The target is a DUF2577 domain-containing protein.

Target sequence: MLDIIKKASLGAVGSTNPVAFSYGTVTVAAPLQIQVDQRFILSGAALVLPESVMESKLEWDGREIVLRRGLEKGDRVLMVRMQGGQSYVVLDRLVDPV

Starting minibinder: SPLEAILLNADVTEEEMWVAFSDWANEEFAEYLKENGPGSISFEDFFDAATEEMLEELKENGTPEQLAKFKRRLARQ

All structures and binding changes here are computed predictions, not laboratory measurements.

## Round 1: L3I/E44R/R73Q

Problem: The reference is the best design so far, initially the starting minibinder. If it acquires L3I/E44R/R73Q, which way is binding predicted to move?

Solution: Downward, most likely. The swaps reshape a hydrophobic side chain in the binder's first helix, reverse a charge in its third and remove a charge in its fourth. Neither design settles reliably on the target, so contacts cannot explain the drop. The reference stays.

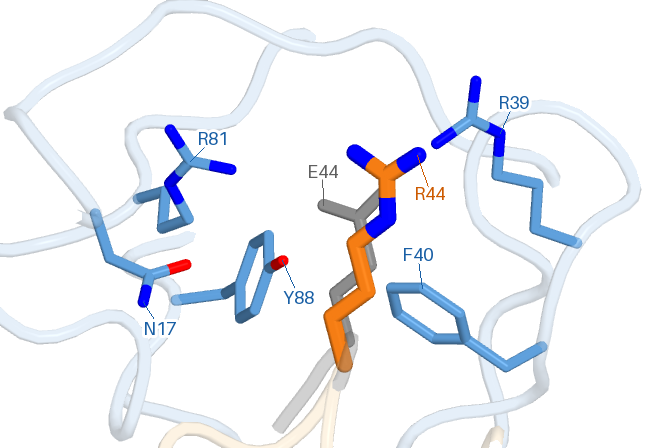
E44R with target Asn17, Arg39, Phe40, Arg81 and Tyr88, showing the old side chain in gray, the new one in orange and target residues in blue. Dashes in these pictures mark polar contacts in a single prediction; a bond that most other predictions lack is treated as absent in the text.

## Round 2: S42H

Problem: What's the predicted verdict on S42H?

Solution: Unfavourable, with weaker binding expected. A bulkier imidazole ring replaces a small hydroxyl side chain in the loop before the binder's third helix. The binder's placement remains uncertain, leaving no contacts to interpret, and Ser42 stays.

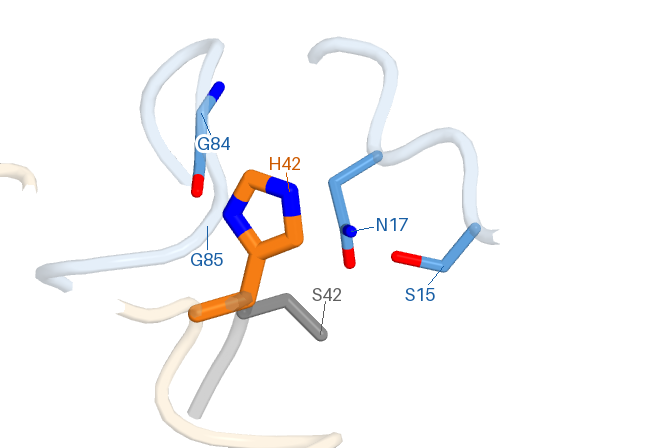
S42H with target Ser15, Asn17, Gly84 and Gly85.

## Round 3: A50E

Problem: Is A50E a predicted upgrade over the reference?

Solution: No, it's a sideways move. The swap adds length and negative charge in the binder's third helix. With neither version convincingly docked, the tie says little about what this position prefers. Ala50 is retained.

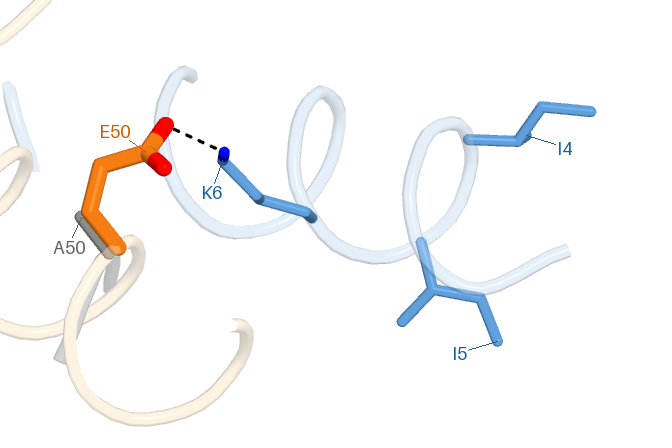
A50E with target Ile4, Ile5 and Lys6.

## Round 4: Y32F/F43M/E53V

Problem: Is binding predicted to be lost with Y32F/F43M/E53V?

Solution: Yes, modelled binding declines. The binder gives up a hydroxyl in its second helix, and an aromatic ring and an acid in its third. There is still no dependable model of the complex, and no swap can be singled out. None is kept.

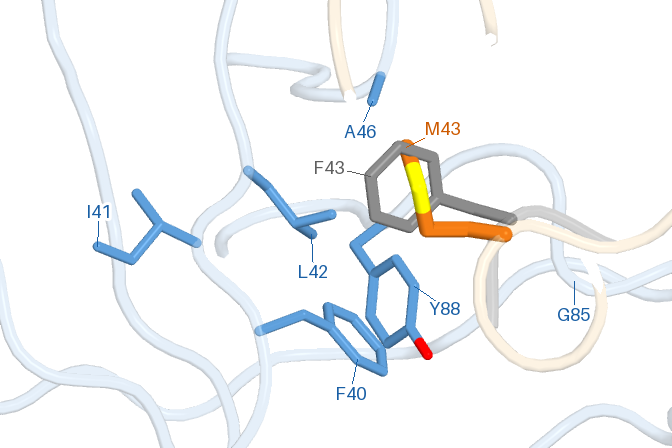
F43M with target Phe40, Ile41, Leu42, Ala46, Gly85 and Tyr88.

## Round 5: S22N

Problem: What consequence is S22N expected to have for binding?

Solution: Predicted binding becomes far stronger. With Ser22 in its second helix, the binder has no well-defined placement. With Asn22 it gains one, and the new side chain rests against target Ile41 while hydrogen-bonding to that residue's backbone.

Target Ile41 lies in a strand, and an exposed strand backbone is a natural partner for an amide. Asparagine reaches farther than serine and plausibly anchors the helix there. This design becomes the reference.

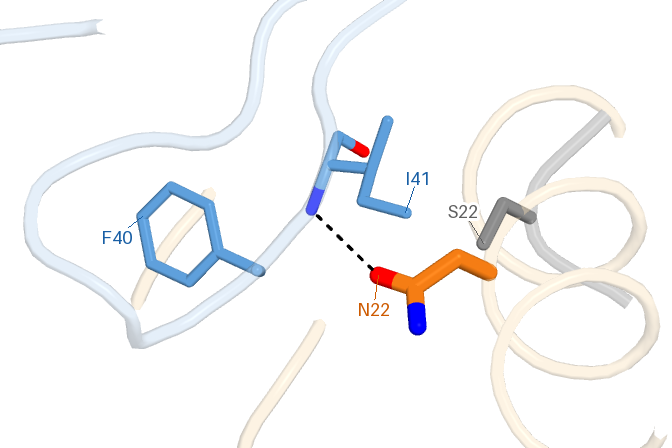
S22N with target Phe40 and Ile41.

## Round 6: M17G/E53M/T63S

Problem: Suppose the reference acquires M17G/E53M/T63S. Where does modelled binding go?

Solution: Probably nowhere; it stays about flat. Binder positions 17 and 63 have no lasting contact with the target before or after. In the third helix, Glu53 lies against target Ile4 and Ile5, whereas Met53 lies against Met1 and Ile4. Binder Phe29 also picks up target Ala46.

Trading one nonpolar contact for another may be an even exchange, though the swaps could mask each other. The reference is unchanged.

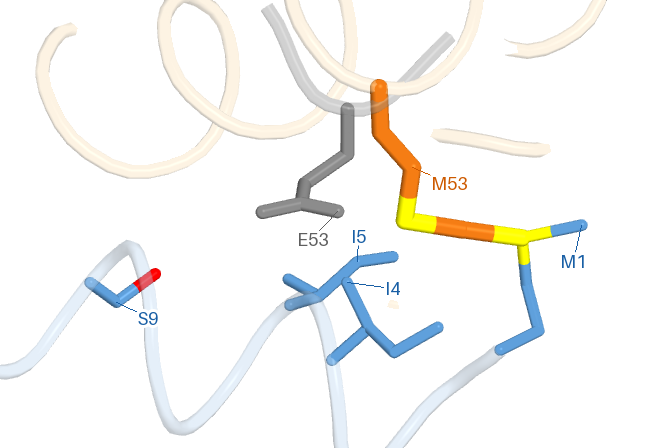
E53M with target Met1, Ile4, Ile5 and Ser9.

## Round 7: E28Q

Problem: How do the predictions judge E28Q?

Solution: Favourably: computed binding improves. The swap removes a negative charge from the binder's second helix while keeping the side chain's size. Neither Glu28 nor Gln28 holds a steady contact with the target.

Binder Phe29 gains contact with target Ala46, but that also happened in round 6 without benefit, so the contacts do not really explain the gain. Gln28 is carried forward.

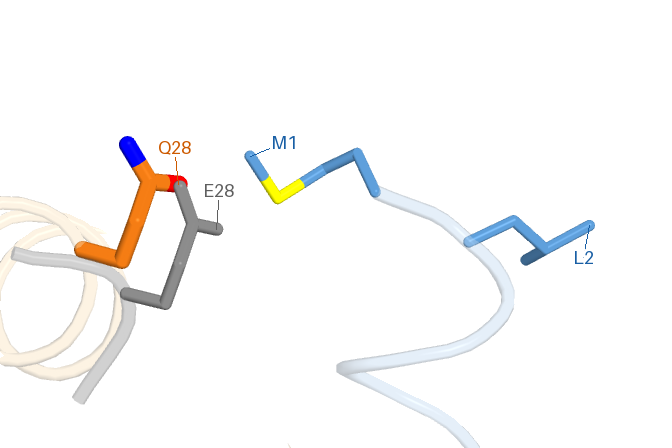
E28Q with target Met1 and Leu2.

## Round 8: D45E

Problem: Does D45E count as an upgrade in predicted binding?

Solution: No, it's a downgrade. Asp45, in the binder's third helix, sits against target Ala12 and hydrogen-bonds to Ser15. Glu45 only brushes Val13, Ser15 and Asn17.

The charge is the same, so the extra methylene probably carries the carboxylate out of position in this reference. Asp45 stays.

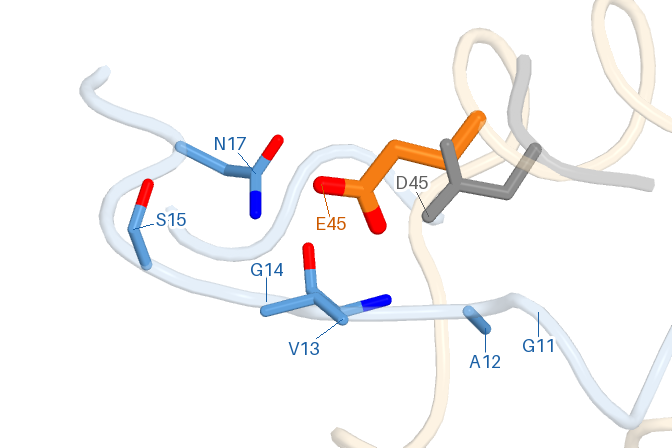
D45E with target Gly11, Ala12, Val13, Gly14, Ser15 and Asn17.

## Round 9: N22W

Problem: Does the modelled complex lose binding with N22W?

Solution: Yes, predicted binding falls steeply. Binder Asn22 touches target Ile41 and hydrogen-bonds to its backbone, but with Trp22 the binder no longer docks reliably at all.

The large indole probably cannot reproduce the amide's geometry in the space available. Together with the serine result, this suggests a site that needs both the right reach and the right polar group. Asn22 remains.

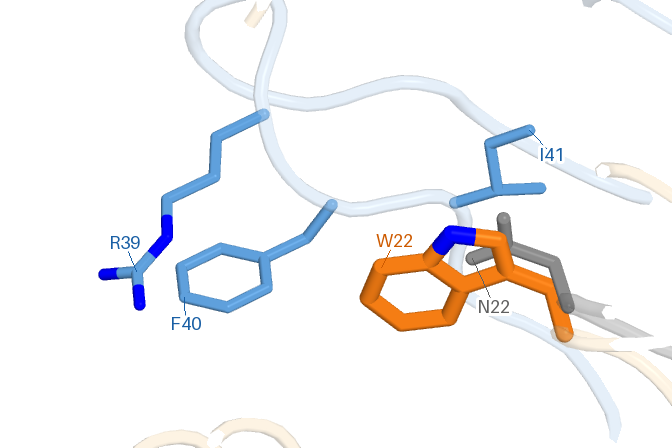
N22W with target Arg39, Phe40 and Ile41.

## Round 10: R73Q

Problem: What does R73Q, on its own, do to predicted binding?

Solution: It becomes weaker. Arg73, in the binder's fourth helix, grazes target Gln35 and Gln38, while the shorter, neutral Gln73 makes no persistent contact. Elsewhere, binder Ile41 loses its packing with target Ala8.

Arginine's reach or charge may help seat the binder, although such faint contacts are only a partial explanation. Arg73 is kept.

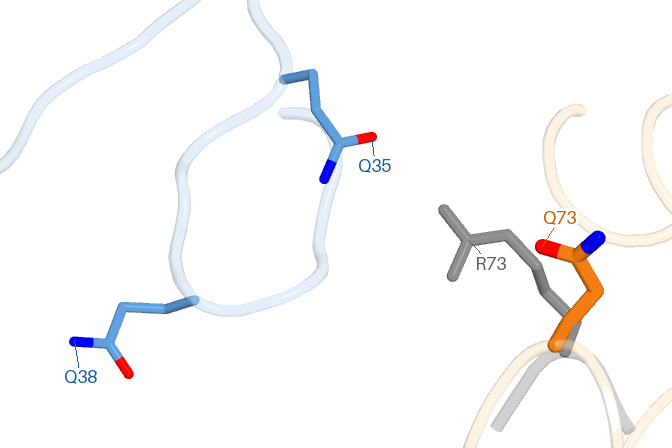
R73Q with target Gln35 and Gln38.

## Round 11: E56Y

Problem: If the reference takes on E56Y, which direction does computed binding move?

Solution: Downward, most likely. Glu56, in the binder's third helix, forms a salt bridge with target Lys7 but also sits near the like-charged Asp3. Tyr56 engages neither and finds no stable replacement.

The attraction to the lysine appears to be worth more than relief from the aspartate. Glu56 stays.

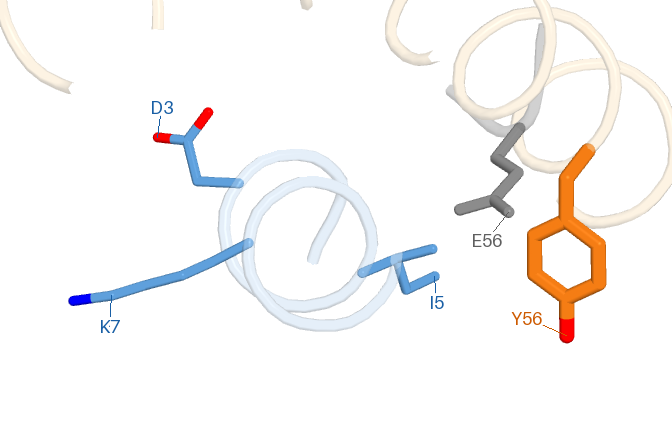
E56Y with target Asp3, Ile5 and Lys7.

## Round 12: Q77K

Problem: What verdict does Q77K receive in the predictions?

Solution: Neutral. Expected binding is about the same. Gln77, the binder's last residue, leans on target Arg39 and hydrogen-bonds to its backbone. Lys77 merely skims Gln38.

Losing this bond costs little, perhaps because a flexible chain end holds it loosely. The reference keeps Gln77.

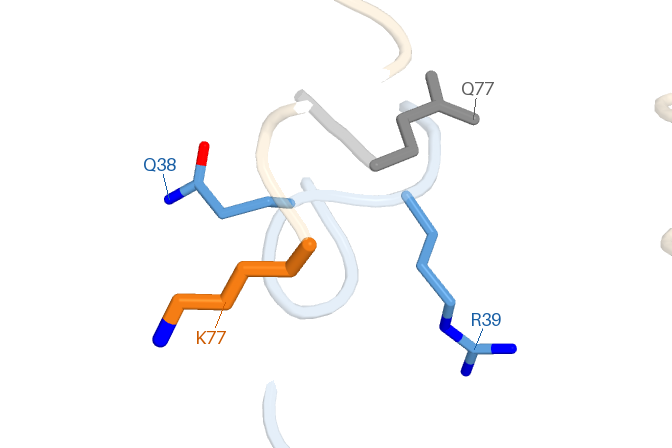
Q77K with target Gln38 and Arg39.

## Round 13: D45P

Problem: Is D45P expected to be an upgrade for binding?

Solution: No, it's a large downgrade. Binder Asp45's contact with target Ala12 and hydrogen bond to Ser15 give way to a glancing touch between Pro45 and Asn17. Binder Phe29 also leaves target Ala46. New contacts, from binder Ser42 to the target Gly84 backbone and from binder Glu57 to target Met1, do not compensate.

Proline has no polar side chain and no backbone NH, so it may both remove an anchor and distort the early part of the third helix. It is not kept.

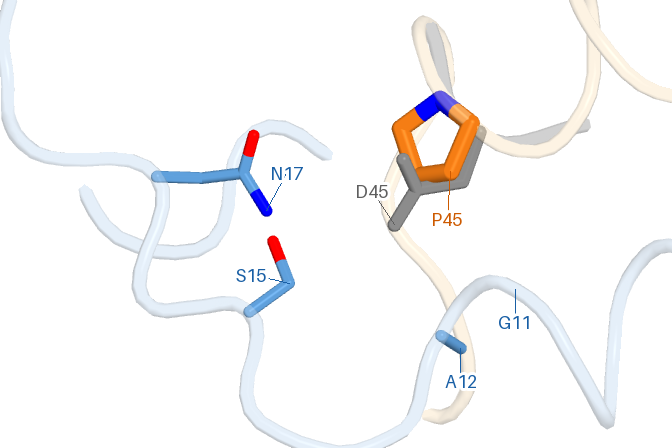
D45P with target Gly11, Ala12, Ser15 and Asn17.

## Round 14: N9T/D23I/A49E

Problem: Is predicted binding lost with N9T/D23I/A49E?

Solution: Yes, it declines. Binder position 9, in a loop, stays out of steady contact. In the second helix, Ile23 replaces Asp23's hydrogen bond to target Gln33 with nonpolar contact. In the third, Ala49 nestles against target Ala8, but Glu49 has no regular partner.

Binder Ile41 gains a backbone hydrogen bond to target Gln86, yet binder Ile41, Phe43 and Phe46 lose target Ala8, Ala46 and Ile4, respectively. A long, charged residue may fit poorly against the target's helix, but the swaps are not separated here. All are dropped.

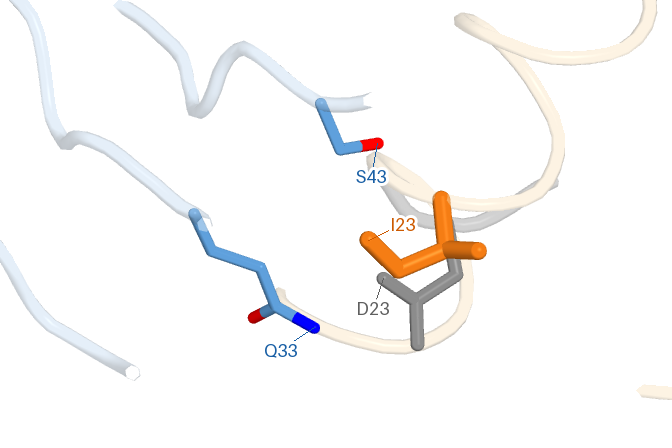
D23I with target Gln33 and Ser43.

## Round 15: F43G

Problem: What consequence does F43G have for modelled binding?

Solution: It is predicted to become far weaker. Phe43, at the start of the binder's third helix, presses against target Phe40, Leu42 and Ala46 and makes a backbone-to-backbone hydrogen bond with Gly85. Gly43 only grazes Phe40 and Gly85.

The second helix changes partners too: binder Asn22 loses target Ile41 and binder Asp23 loses its bond to target Gln33, while binder Asn26 picks up target Arg39, Phe40 and Ile41. The ring seems to fill a hydrophobic patch and keep the wider interface in register. Phe43 stays.

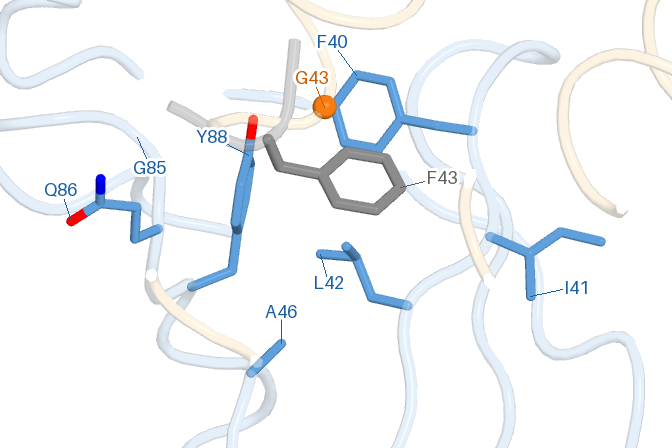
F43G with target Phe40, Ile41, Leu42, Ala46, Gly85, Gln86 and Tyr88.

## Round 16: D23L/D45E/F47Y

Problem: Were the reference to acquire D23L/D45E/F47Y, which way would predicted binding go?

Solution: Upward, most likely. Binder Leu23 lies against target Gln33 in place of Asp23's hydrogen bond. Glu45 keeps the contact with target Ala12 and hydrogen-bonds to Asn17 instead of Ser15. Tyr47, like Phe47, meets target Phe40. Binder Trp18 gains target Gln35, Phe40 and Ile41, while binder Phe29 and Phe43 lose target Ala46.

D45E alone was unfavourable, so its partners may shift the binder enough for the longer acid to fit. No single swap can take the credit from this comparison, and all three enter the reference.

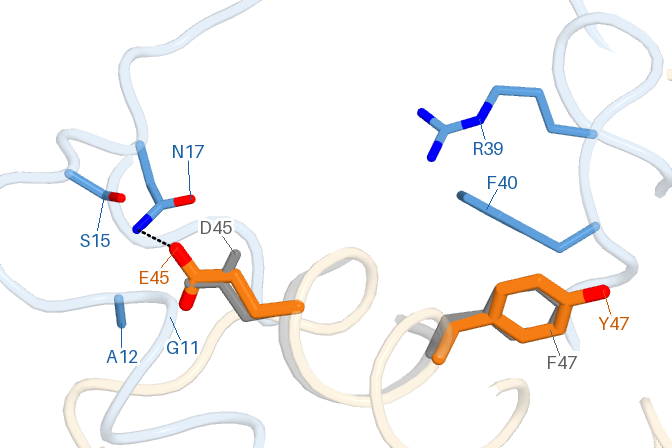
D45E and F47Y with target Gly11, Ala12, Ser15, Asn17, Arg39 and Phe40.

## Round 17: E45D

Problem: What's the computed verdict on E45D, which restores the original residue?

Solution: Unfavourable, with weaker binding predicted. Binder Glu45 contacts target Ala12 and hydrogen-bonds to Asn17, whereas Asp45 only skims Gly11, Ala12 and Asn17. Along the same helix, binder Phe46 loses target Met1, and Ala49 and Ala50 lose target Ile4.

Alongside Leu23 and Tyr47, aspartate appears too short, the reverse of the preference in round 8. The better length evidently depends on the rest of the binder. Glu45 stays.

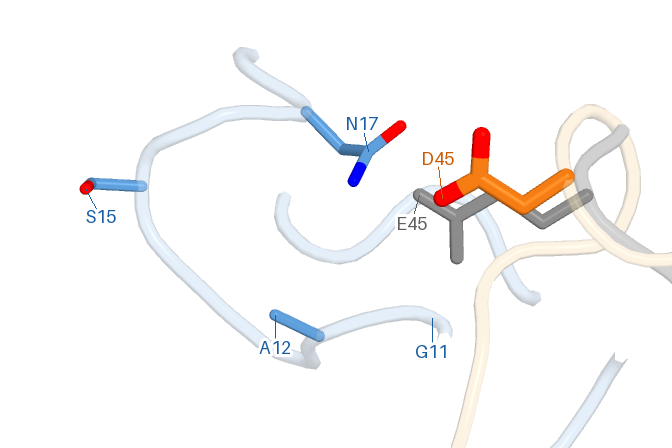
E45D with target Gly11, Ala12, Ser15 and Asn17.

## The overall best design

The round 16 design, carrying S22N/D23L/E28Q/D45E/F47Y, has a confidently modelled interface and far better predicted binding than the start.

Final sequence: SPLEAILLNADVTEEEMWVAFNLWANEQFAEYLKENGPGSISFEEFYDAATEEMLEELKENGTPEQLAKFKRRLARQ

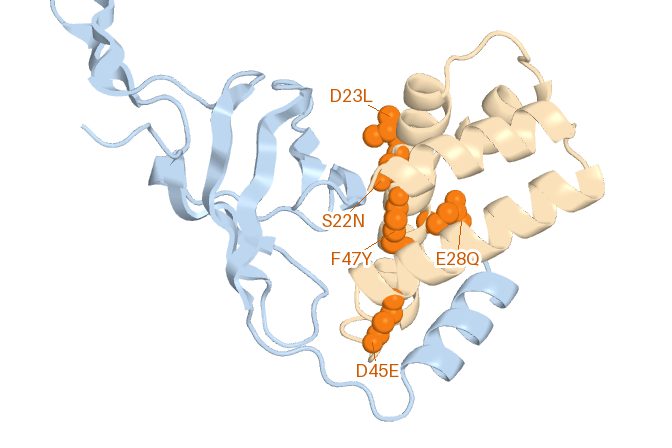
The whole final complex, with the target in pale blue, the binder in pale orange and side chains that differ from the start as orange spheres.

## What this target wants

Along the target strand containing Phe40, Ile41 and Leu42, the predictions favour a compact amide at binder position 22 to meet the backbone, and a large hydrophobic side chain, here phenylalanine, at 43. Binder Trp18 and Tyr47 add aromatic packing, and Asn26 adds backbone hydrogen bonds, though none is tested alone.

Against the target's N-terminal helix, the final model places nonpolar binder Trp24, Ile41, Phe46, Ala49 and Ala50, with Glu53 and Glu56 pairing with target Lys7. Binder Glu44 forms salt bridges with target Arg39 and Arg81, and Asp48 with Arg39. At binder position 45, the predictions favour an acid that can hydrogen-bond to the target loop bearing Ser15 and Asn17: glutamate when Leu23 and Tyr47 are present, aspartate in the earlier reference. They also prefer Gln28 and Arg73 in the binder, for less clear reasons.

The predictions argue against serine or tryptophan at binder position 22, glycine at 43, proline at 45, glutamine at 73, and trading the salt bridge at 56 for tyrosine.